# Mutating a minibinder against an integron gene cassette protein

The target is a bacterial integron gene cassette protein.

Target sequence: MFQLNVSDLLASYPGDSRELAFEGEVIPGYYPDITFTSPLDFTVKLIALDDGVEVVFESLQTEVQYEGNTHTISLSNVPRTFKELYDPIAPDDIKFIEKGNIDMKEILYEEILMAIL

Starting binder sequence: NKEERKEQYIEVLKLLNKTIQKFANHASPEQKQELMEIHEEKAEKIIEVVEEEGEDFSELIRRVKRMAVRVIMEFVRKNQ

Backbone model:
């Protein structure tokens, strides 16, 4: 449940938004030495822009074990921008919409790794 | 203070190197070489970030950590 189709939102007016909640999500545990010991719960707000979608993780909750330590991860208000058109000179933190879809998995892993490293 | 900023810069590079080497221990010799090439490319950008940033060390650390995380994620993605 980490890919979202945003075609309807892209066709709406800038400023239009949706809020979605996900509970009990499982991210594949393929990163070395990182084990999810709790499912991932998160809430996301999607906001239409002129040229894309802003994705705001209003809440993000999980638990991981790394290097023998248990990390409780609780993040709020983490914004990410997805642009509709690829731009090779965009800042590194800008993502791109592919075939009307956004993939939240990479962002979720990035924020989890940022929190434990 | 230039001396304090140099020390901050060295700590940032040590963190980045340690993080990347940890994930390299799970890699074949060919994968290690690819990771080293990515790391060398990113090192120049890290130096630019350090030189551009003002005096907020916490934000500098956060930006460098994010660059390291992105190198790790690219490596994992390529080797799945």
């Amino acid at each position: 449940m980490f890919q979202l189709n945003v075609s309807d939102l892209l066709a709406s007016y800038p400023g239009d938004s949706r809020e979605l909640a996900f509970e009990g999500e499982v991210i594949p545990g393929y990163y070395p030495d990182i084990t999810f010991t709790s499912p991932l719960d998160f809430t996301v707000k999607l906001i239409a822009l002129d040229d894309g979608v802003e994705v705001v993780f209003e809440s993000l909750q999980t638990e991981v074990q790394y290097e023998g330590n248990t990390h409780t991860i609780s993040l709020s208000n983490v914004p990410r921008t997805f642009k509709e058109l690829y731009d090779p000179i965009a800042p590194d933190d800008i993502k791109f919409i592919e075939k009307g879809n956004i993939d939240m998995k990479e962002i979720l892993y990035e924020e989890i790794l940022m929190a434990i490293l | 203070n230039k001396e304090e900023r140099k020390e901050q810069y060295i700590e940032v590079l040590k963190l980045l190197n340690k993080t990347i080497q940890k994930f390299a221990n799970h890699a074949s010799p060919e994968q290690k070489q690819e990771l080293m090439e990515i790391h060398e490319e990113k090192a120049e950008k890290i130096i630019e970030v350090v030189e551009e940033e003002g005096e907020d060390f916490s934000e500098l650390i956060r930006r460098v950590k994010r660059m390291a995380v992105r190198v790790i994620m690219e490596f994992v993605r390529k080797n799945q």

All structures and binding outcomes described here come from computation, and none has been measured.

## The binder's C-terminus and third helix

The first mutant, Gln80Asn, is predicted to be neutral. The binder's last residue rests against target Tyr30, and the shorter amide does the same. The starting design remains the current lead.

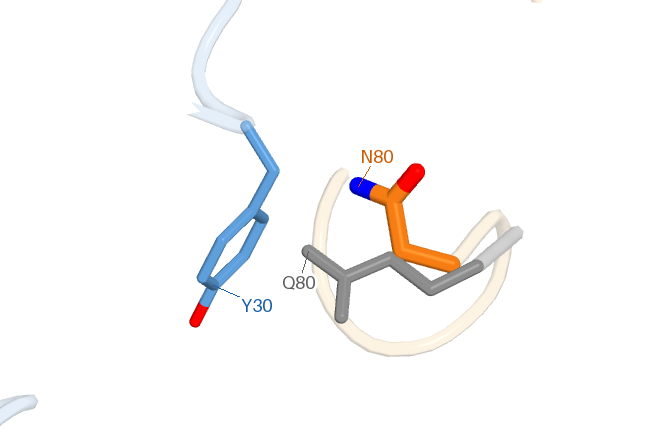
Gln80Asn beside target Tyr30, with the old side chain in gray, the new one in orange and target residues in blue. Only one of the repeated predictions is pictured each time, with dashes for its possible hydrogen bonds; the description keeps to bonds found in a majority of the models.

Lys65Tyr+Arg66Leu, in helix 3, comes out far behind in the prediction. In the current lead, Lys65 lies against target Met114 and Leu117 and hydrogen-bonds to the Leu117 backbone. Arg66 touches target Met114 and forms salt bridges with Glu110 and Glu111, though it sits near the like-charged Arg80. The mutant removes both positive charges and cannot be placed reliably on the target, leaving each mutation's share unclear.

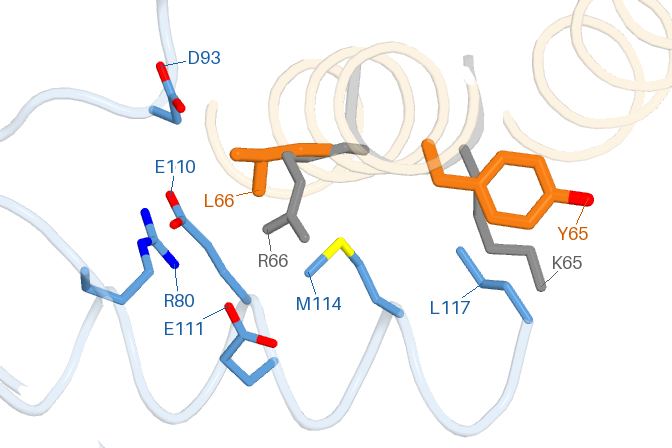
Lys65Tyr+Arg66Leu with target Arg80, Asp93, Glu110, Glu111, Met114 and Leu117.

Val69Asn+Val76Tyr is also a much poorer predicted binder, with no dependable pose. On helix 3, Val69 nestles against target Glu110, Leu113 and Met114, and Val76 against target Tyr30 and Tyr31. A polar amide may suit the first, largely greasy patch poorly, and a large ring may crowd the second.

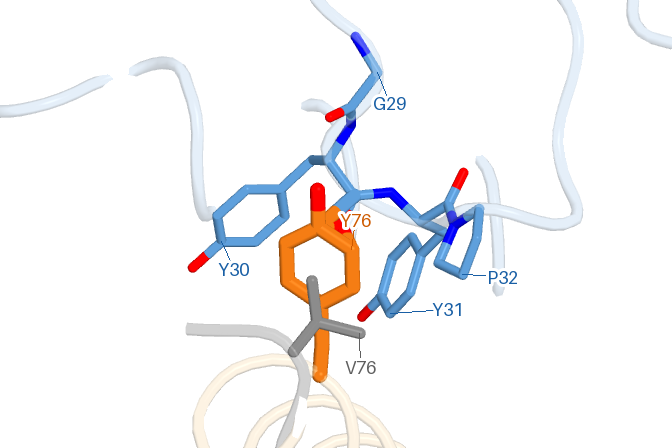
Val76Tyr with target Gly29, Tyr30, Tyr31 and Pro32.

Arg66Glu is predicted to be deleterious, and its placement is uncertain. Reversing the charge probably turns attraction to target Glu110 and Glu111 into repulsion, outweighing any benefit near target Arg80.

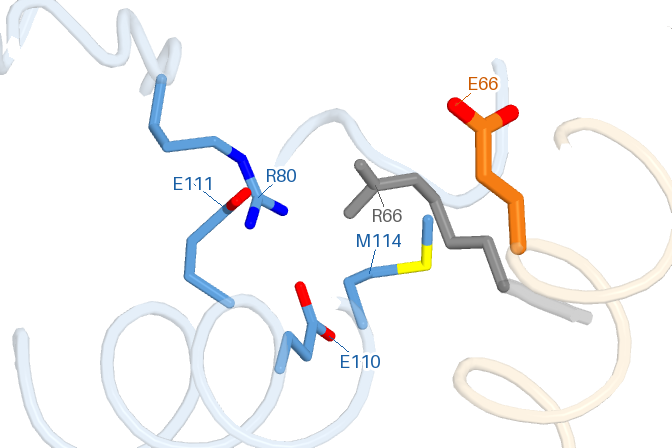
Arg66Glu with target Arg80, Glu110, Glu111 and Met114.

Lys65Asn falls far behind in the prediction, again without a settled pose. Lysine offers a long hydrocarbon stem to target Met114 and Leu117, the last residue of that chain. Asparagine has neither its reach nor its charge, and either loss could matter.

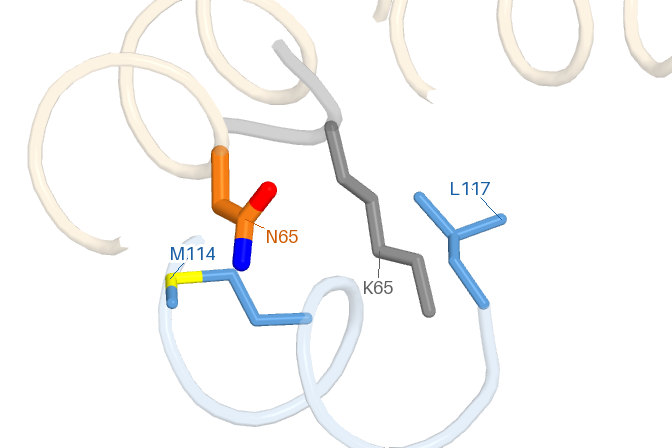
Lys65Asn with target Met114 and Leu117.

## The first two helices and the target's loops

Ile46Val+Val49Ser is predicted to be strongly beneficial and becomes the current lead. Neither original helix 2 residue touches the target consistently. Now Val46 grazes target Pro91 and Asp93, and Ser49 sits against Pro91. On helix 1, Lys18 gains contact with target Leu117, while Lys22 trades its salt bridge to target Glu67 for backbone hydrogen bonds involving target Tyr66 and Ile116. Binder Lys65 loses its hydrogen bond, and Arg66 its bridge to target Glu110. The smaller side chains may let the helices settle more comfortably, but neither mutation can be credited alone.

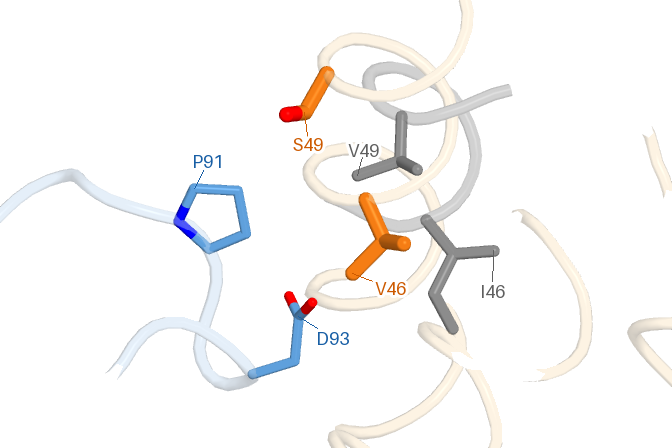
Ile46Val+Val49Ser with target Pro91 and Asp93, the old binder laid onto the new pose.

Gln21Glu gives a poorer predicted binder. This helix 1 position has no persistent target contact in either form, yet the pose moves. Binder Lys18 leaves target Leu117, and Lys22 gives up its new hydrogen bonds and returns to target Glu67. The added negative charge may be unwelcome near an acidic target, although no direct contact shows this.

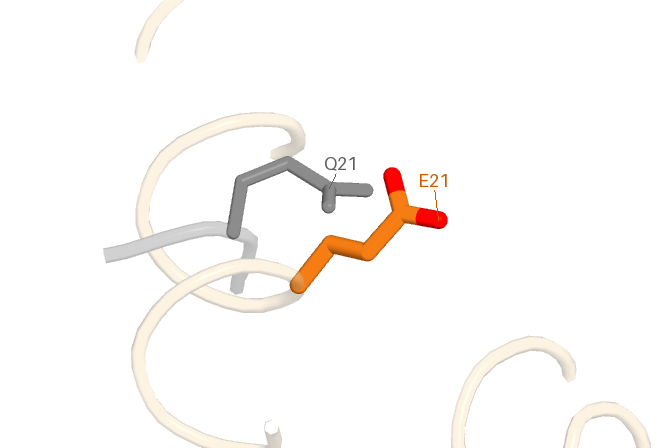
Gln21Glu, with the old binder laid onto the new pose and no target residue close enough to draw.

## The surface around target Arg80 and Glu67

Arg66Asp comes out far behind in the prediction. In the current lead, Arg66 hydrogen-bonds to the backbone of target Pro79, lies against Arg80 and Met114, and pairs with Glu111. Aspartate keeps only Met114, and the binder shifts, losing the same Lys18 and Lys22 contacts. With both acids faring poorly, negative charge seems ill suited to this position.

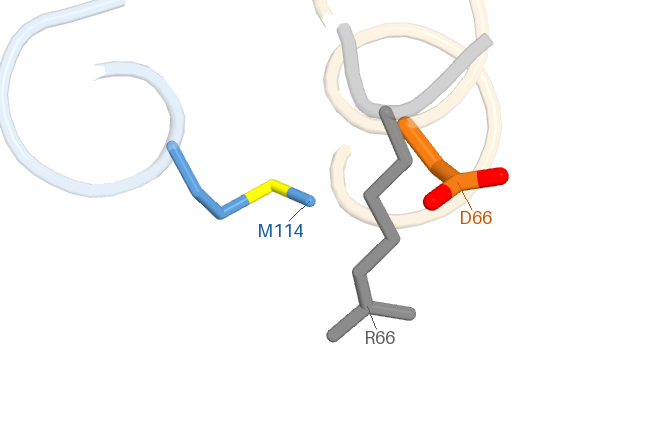
Arg66Asp with target Met114, the old binder laid onto the new pose.

Asn25Arg is predicted to be beneficial and is carried forward. In the loop after helix 1, asparagine hydrogen-bonds to target Glu67. Arginine lies along that glutamate and forms a salt bridge with it, plausibly supplying the charge partner that Lys22 no longer provides. Elsewhere, binder Arg70 loses contact with target Lys95.

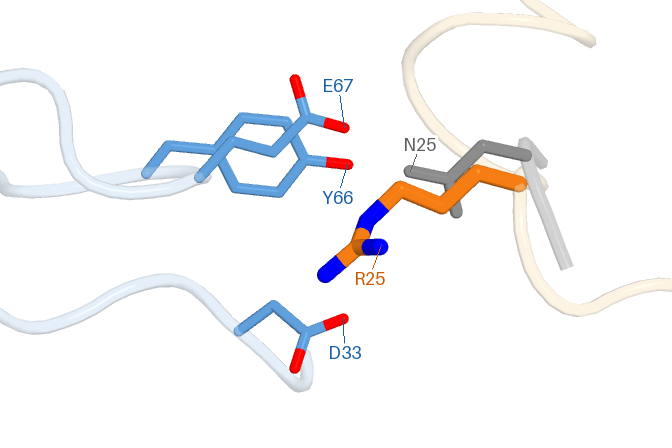
Asn25Arg with target Asp33, Tyr66 and Glu67.

## The target's C-terminal helix and tail

Arg62Trp+Val69Arg is predicted to be strongly deleterious and yields no trustworthy pose. On helix 3, Arg62 only brushes target Met114, whereas Val69 sits against target Glu110, Leu113 and Met114. A long, charged side chain may not fit the valine's place, though the bulky tryptophan could contribute too.

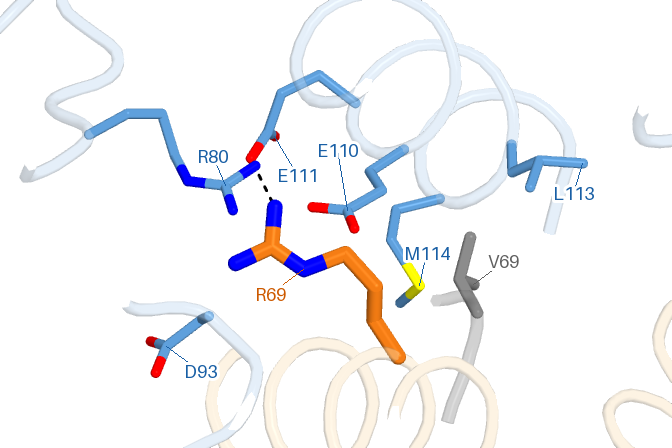
Val69Arg with target Arg80, Asp93, Glu110, Glu111, Leu113 and Met114.

Lys65Tyr on its own makes a much poorer predicted binder. The ring still touches target Met114 and Leu117, but binder Thr19 loses Leu117 and Lys22 loses its hydrogen bond to target Ile116. Tyrosine seems to disturb how helix 1 meets the target's tail. This mutation could therefore account for the earlier Lys65Tyr+Arg66Leu result, though the background differs.

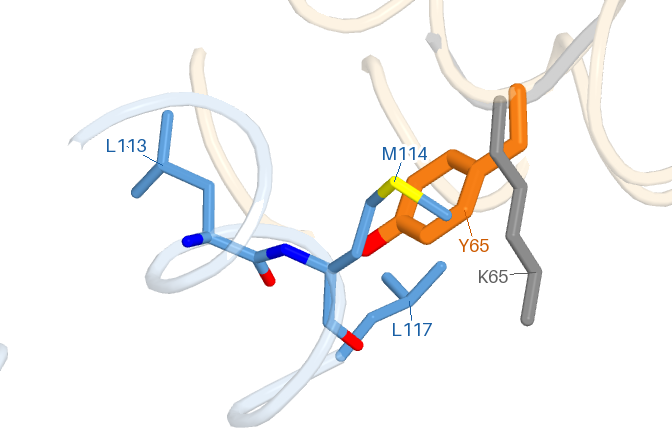
Lys65Tyr with target Leu113, Met114 and Leu117.

With Thr19Leu+Lys65Arg, the design drops far behind in the prediction. Leu19, on helix 1, touches target Leu117 as threonine does. Arg65 keeps contact with target Met114 and hydrogen-bonds to its backbone, but leaves Leu117, and binder Lys22 again loses its bond to target Ile116. Keeping a positive charge at position 65 does not protect this pair, although leucine may share the blame.

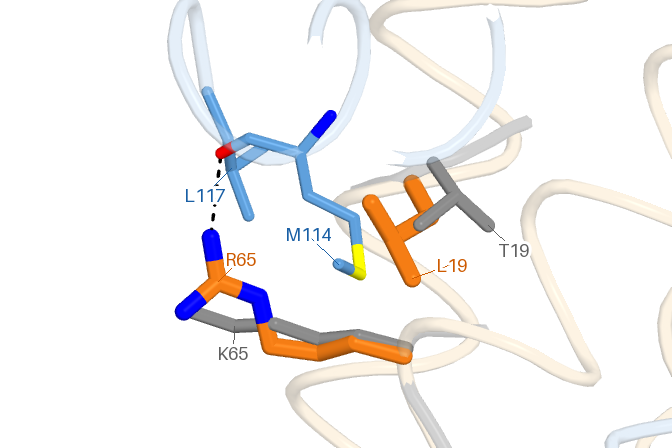
Thr19Leu+Lys65Arg with target Met114 and Leu117.

## The edges of the interface

Ser49Phe is predicted to be strongly deleterious. In the current lead, serine just grazes target Pro91, while phenylalanine finds no lasting contact. The pose shifts, and binder Lys18 and Lys22 lose their hold on the target's tail. This fits the idea that position 49 does best with a small side chain.

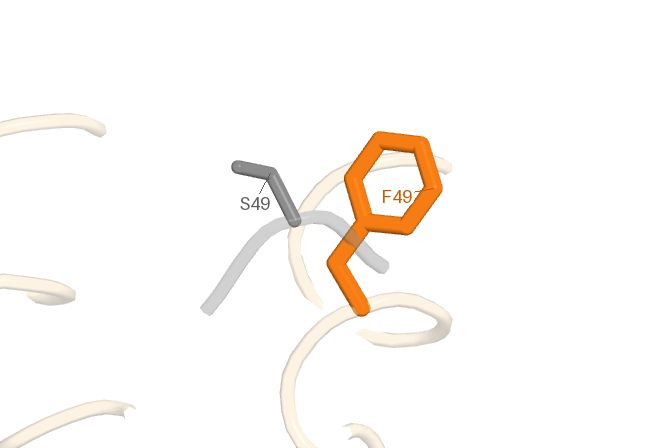
Ser49Phe, with the old binder laid onto the new pose and no target residue close enough to draw.

The prediction puts Arg77Leu far behind. Near the end of helix 3, arginine lies against target Tyr30 and hydrogen-bonds to it. Leucine loses Tyr30 and only skims target Glu106. The disruption spreads: binder Phe23 loses a backbone hydrogen bond to target Tyr31, Arg25 its packing against target Glu67, and Lys18 its contact with target Leu117.

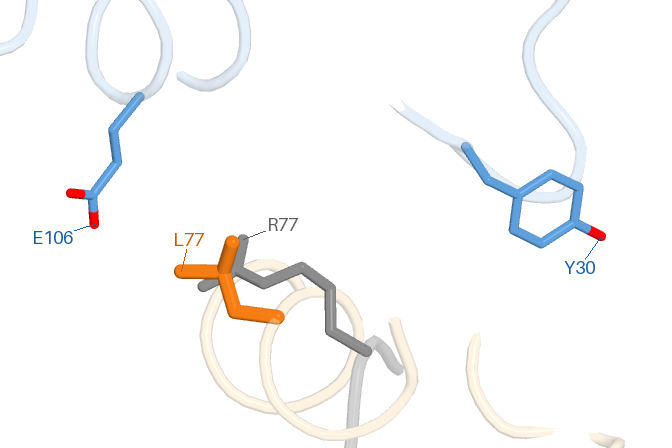
Arg77Leu with target Tyr30 and Glu106.

Thr19Ile+Val50Ser comes out ahead in the prediction and becomes the current lead. Isoleucine keeps threonine's branched shape and its contact with target Leu117, while offering that leucine a wholly nonpolar surface. Position 50, on helix 2, has no regular target contact before or after. Better hydrophobic packing is plausible, but the contacts do not reveal which mutation helps.

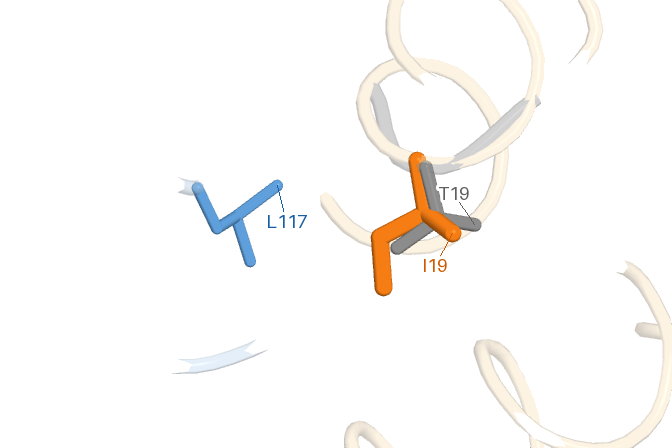
Thr19Ile with target Leu117.

## Helix 3 and the surrounding target loops

Lys65Gln+Arg66Tyr is a much poorer predicted binder. Gln65 retains target Met114 and Leu117. Tyr66 spreads over target Arg80, Asp93, Glu111 and Met114, replacing arginine's salt bridge to Glu111 with a hydrogen bond. Meanwhile, binder Lys42 loses its packing against target Asp92 and Arg63 loses its bridge to target Asp93, though Arg70 gains a bridge to Asp92. Either the ring's bulk or the loss of Lys65 could be responsible.

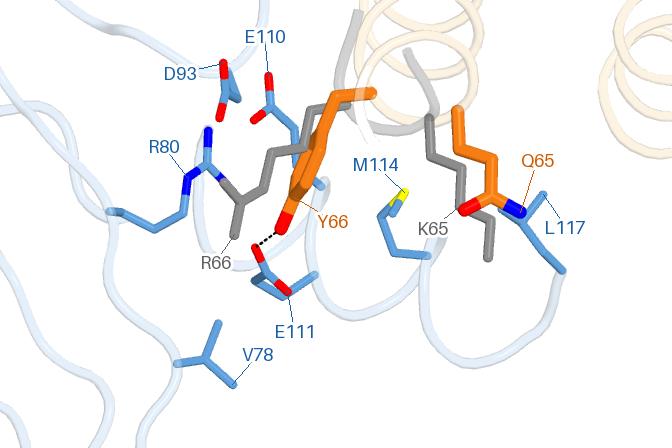
Lys65Gln+Arg66Tyr with target Val78, Arg80, Asp93, Glu110, Glu111, Met114 and Leu117.

Arg77Val is predicted to be neutral and is not kept. In the current lead, arginine simply rests against target Tyr30, and valine does likewise. Position 77 therefore seems not to require a charge. The contrast with leucine may reflect the retained Tyr30 contact, though the two were made in different leads.

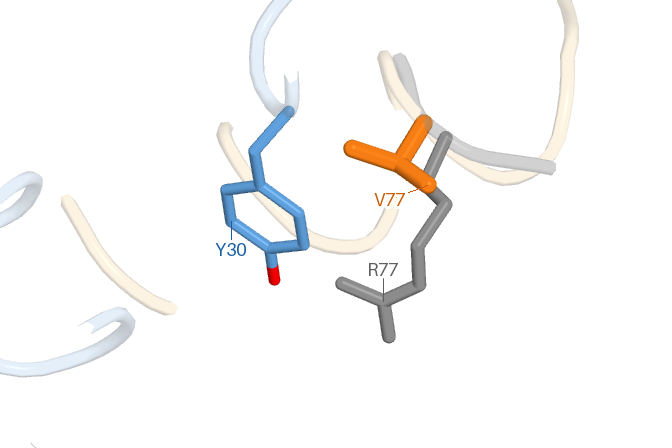
Arg77Val with target Tyr30.

Lys42Ser+Arg63Pro lands far behind in the prediction. Lys42 on helix 2 and Arg63 on helix 3 form salt bridges with target Asp92 and Asp93, respectively. Neither replacement keeps a steady contact, and the pose shifts, pulling binder Lys22 off the target's tail. Proline may also distort helix 3, so the lost charges need not be the only cause.

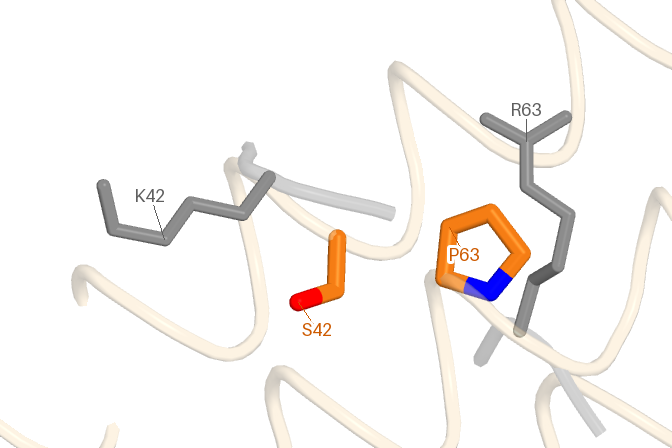
Lys42Ser+Arg63Pro, with the old binder laid onto the new pose and no target residue close enough to draw.

Arg66Ile is predicted to be beneficial and is kept. Isoleucine gives up the hydrogen bond to target Pro79 and the bridge to Glu111, but fits against target Arg80, Asp93 and Met114 without a like charge facing Arg80. Binder Arg62 takes over the Glu111 bridge, although it now approaches Arg80 itself. Position 66 seems to welcome a compact nonpolar side chain when a neighbor can supply the charge.

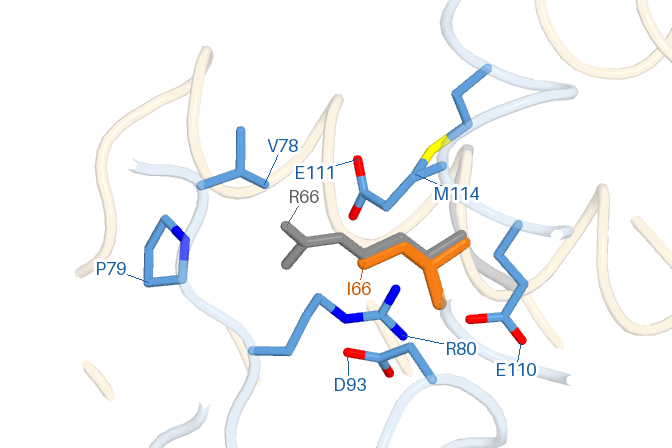
Arg66Ile with target Val78, Pro79, Arg80, Asp93, Glu110, Glu111 and Met114.

## The complete interface

The best design carries Thr19Ile+Asn25Arg+Ile46Val+Val49Ser+Val50Ser+Arg66Ile. It is a far better predicted binder than the starting design, and its interface is modelled with confidence.

Final binder sequence: NKEERKEQYIEVLKLLNKIIQKFARHASPEQKQELMEIHEEKAEKVIESSEEEGEDFSELIRRVKIMAVRVIMEFVRKNQ

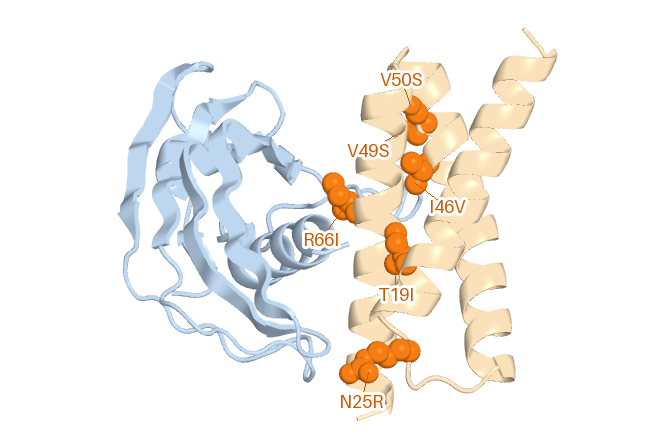
The final complex, with the target in pale blue, the binder in pale orange and side chains that differ from the start as orange spheres.

The predictions favor a nonpolar center over target Tyr30, Tyr31, Leu113, Met114 and Leu117. Binder Ile19, Phe23, Ile66, Val69, Met73 and Val76 provide it, although Phe23 and Met73 were never varied, and Val69 and Val76 only within pairs. At the target's tail, they favor Lys65 and a pose in which binder Lys18 touches Leu117 and Lys22 hydrogen-bonds to Ile116. Every mutant that replaces Lys65 is predicted to be much poorer.

Around that center, the predictions favor positive side chains facing target acids: Arg25 for Asp33 and Glu67, Lys42 for Asp92, Arg63 for Asp93, Arg62 for Glu111 and Arg70 for Glu106. Of these, only Arg25 is supported by a single mutation. They also favor the smaller Val46 and Ser49 pair near target Pro91, and arginine or valine at position 77 against target Tyr30. They disfavor acids at binder positions 21 and 66, aromatic rings at 49 and 65, and leucine at 77.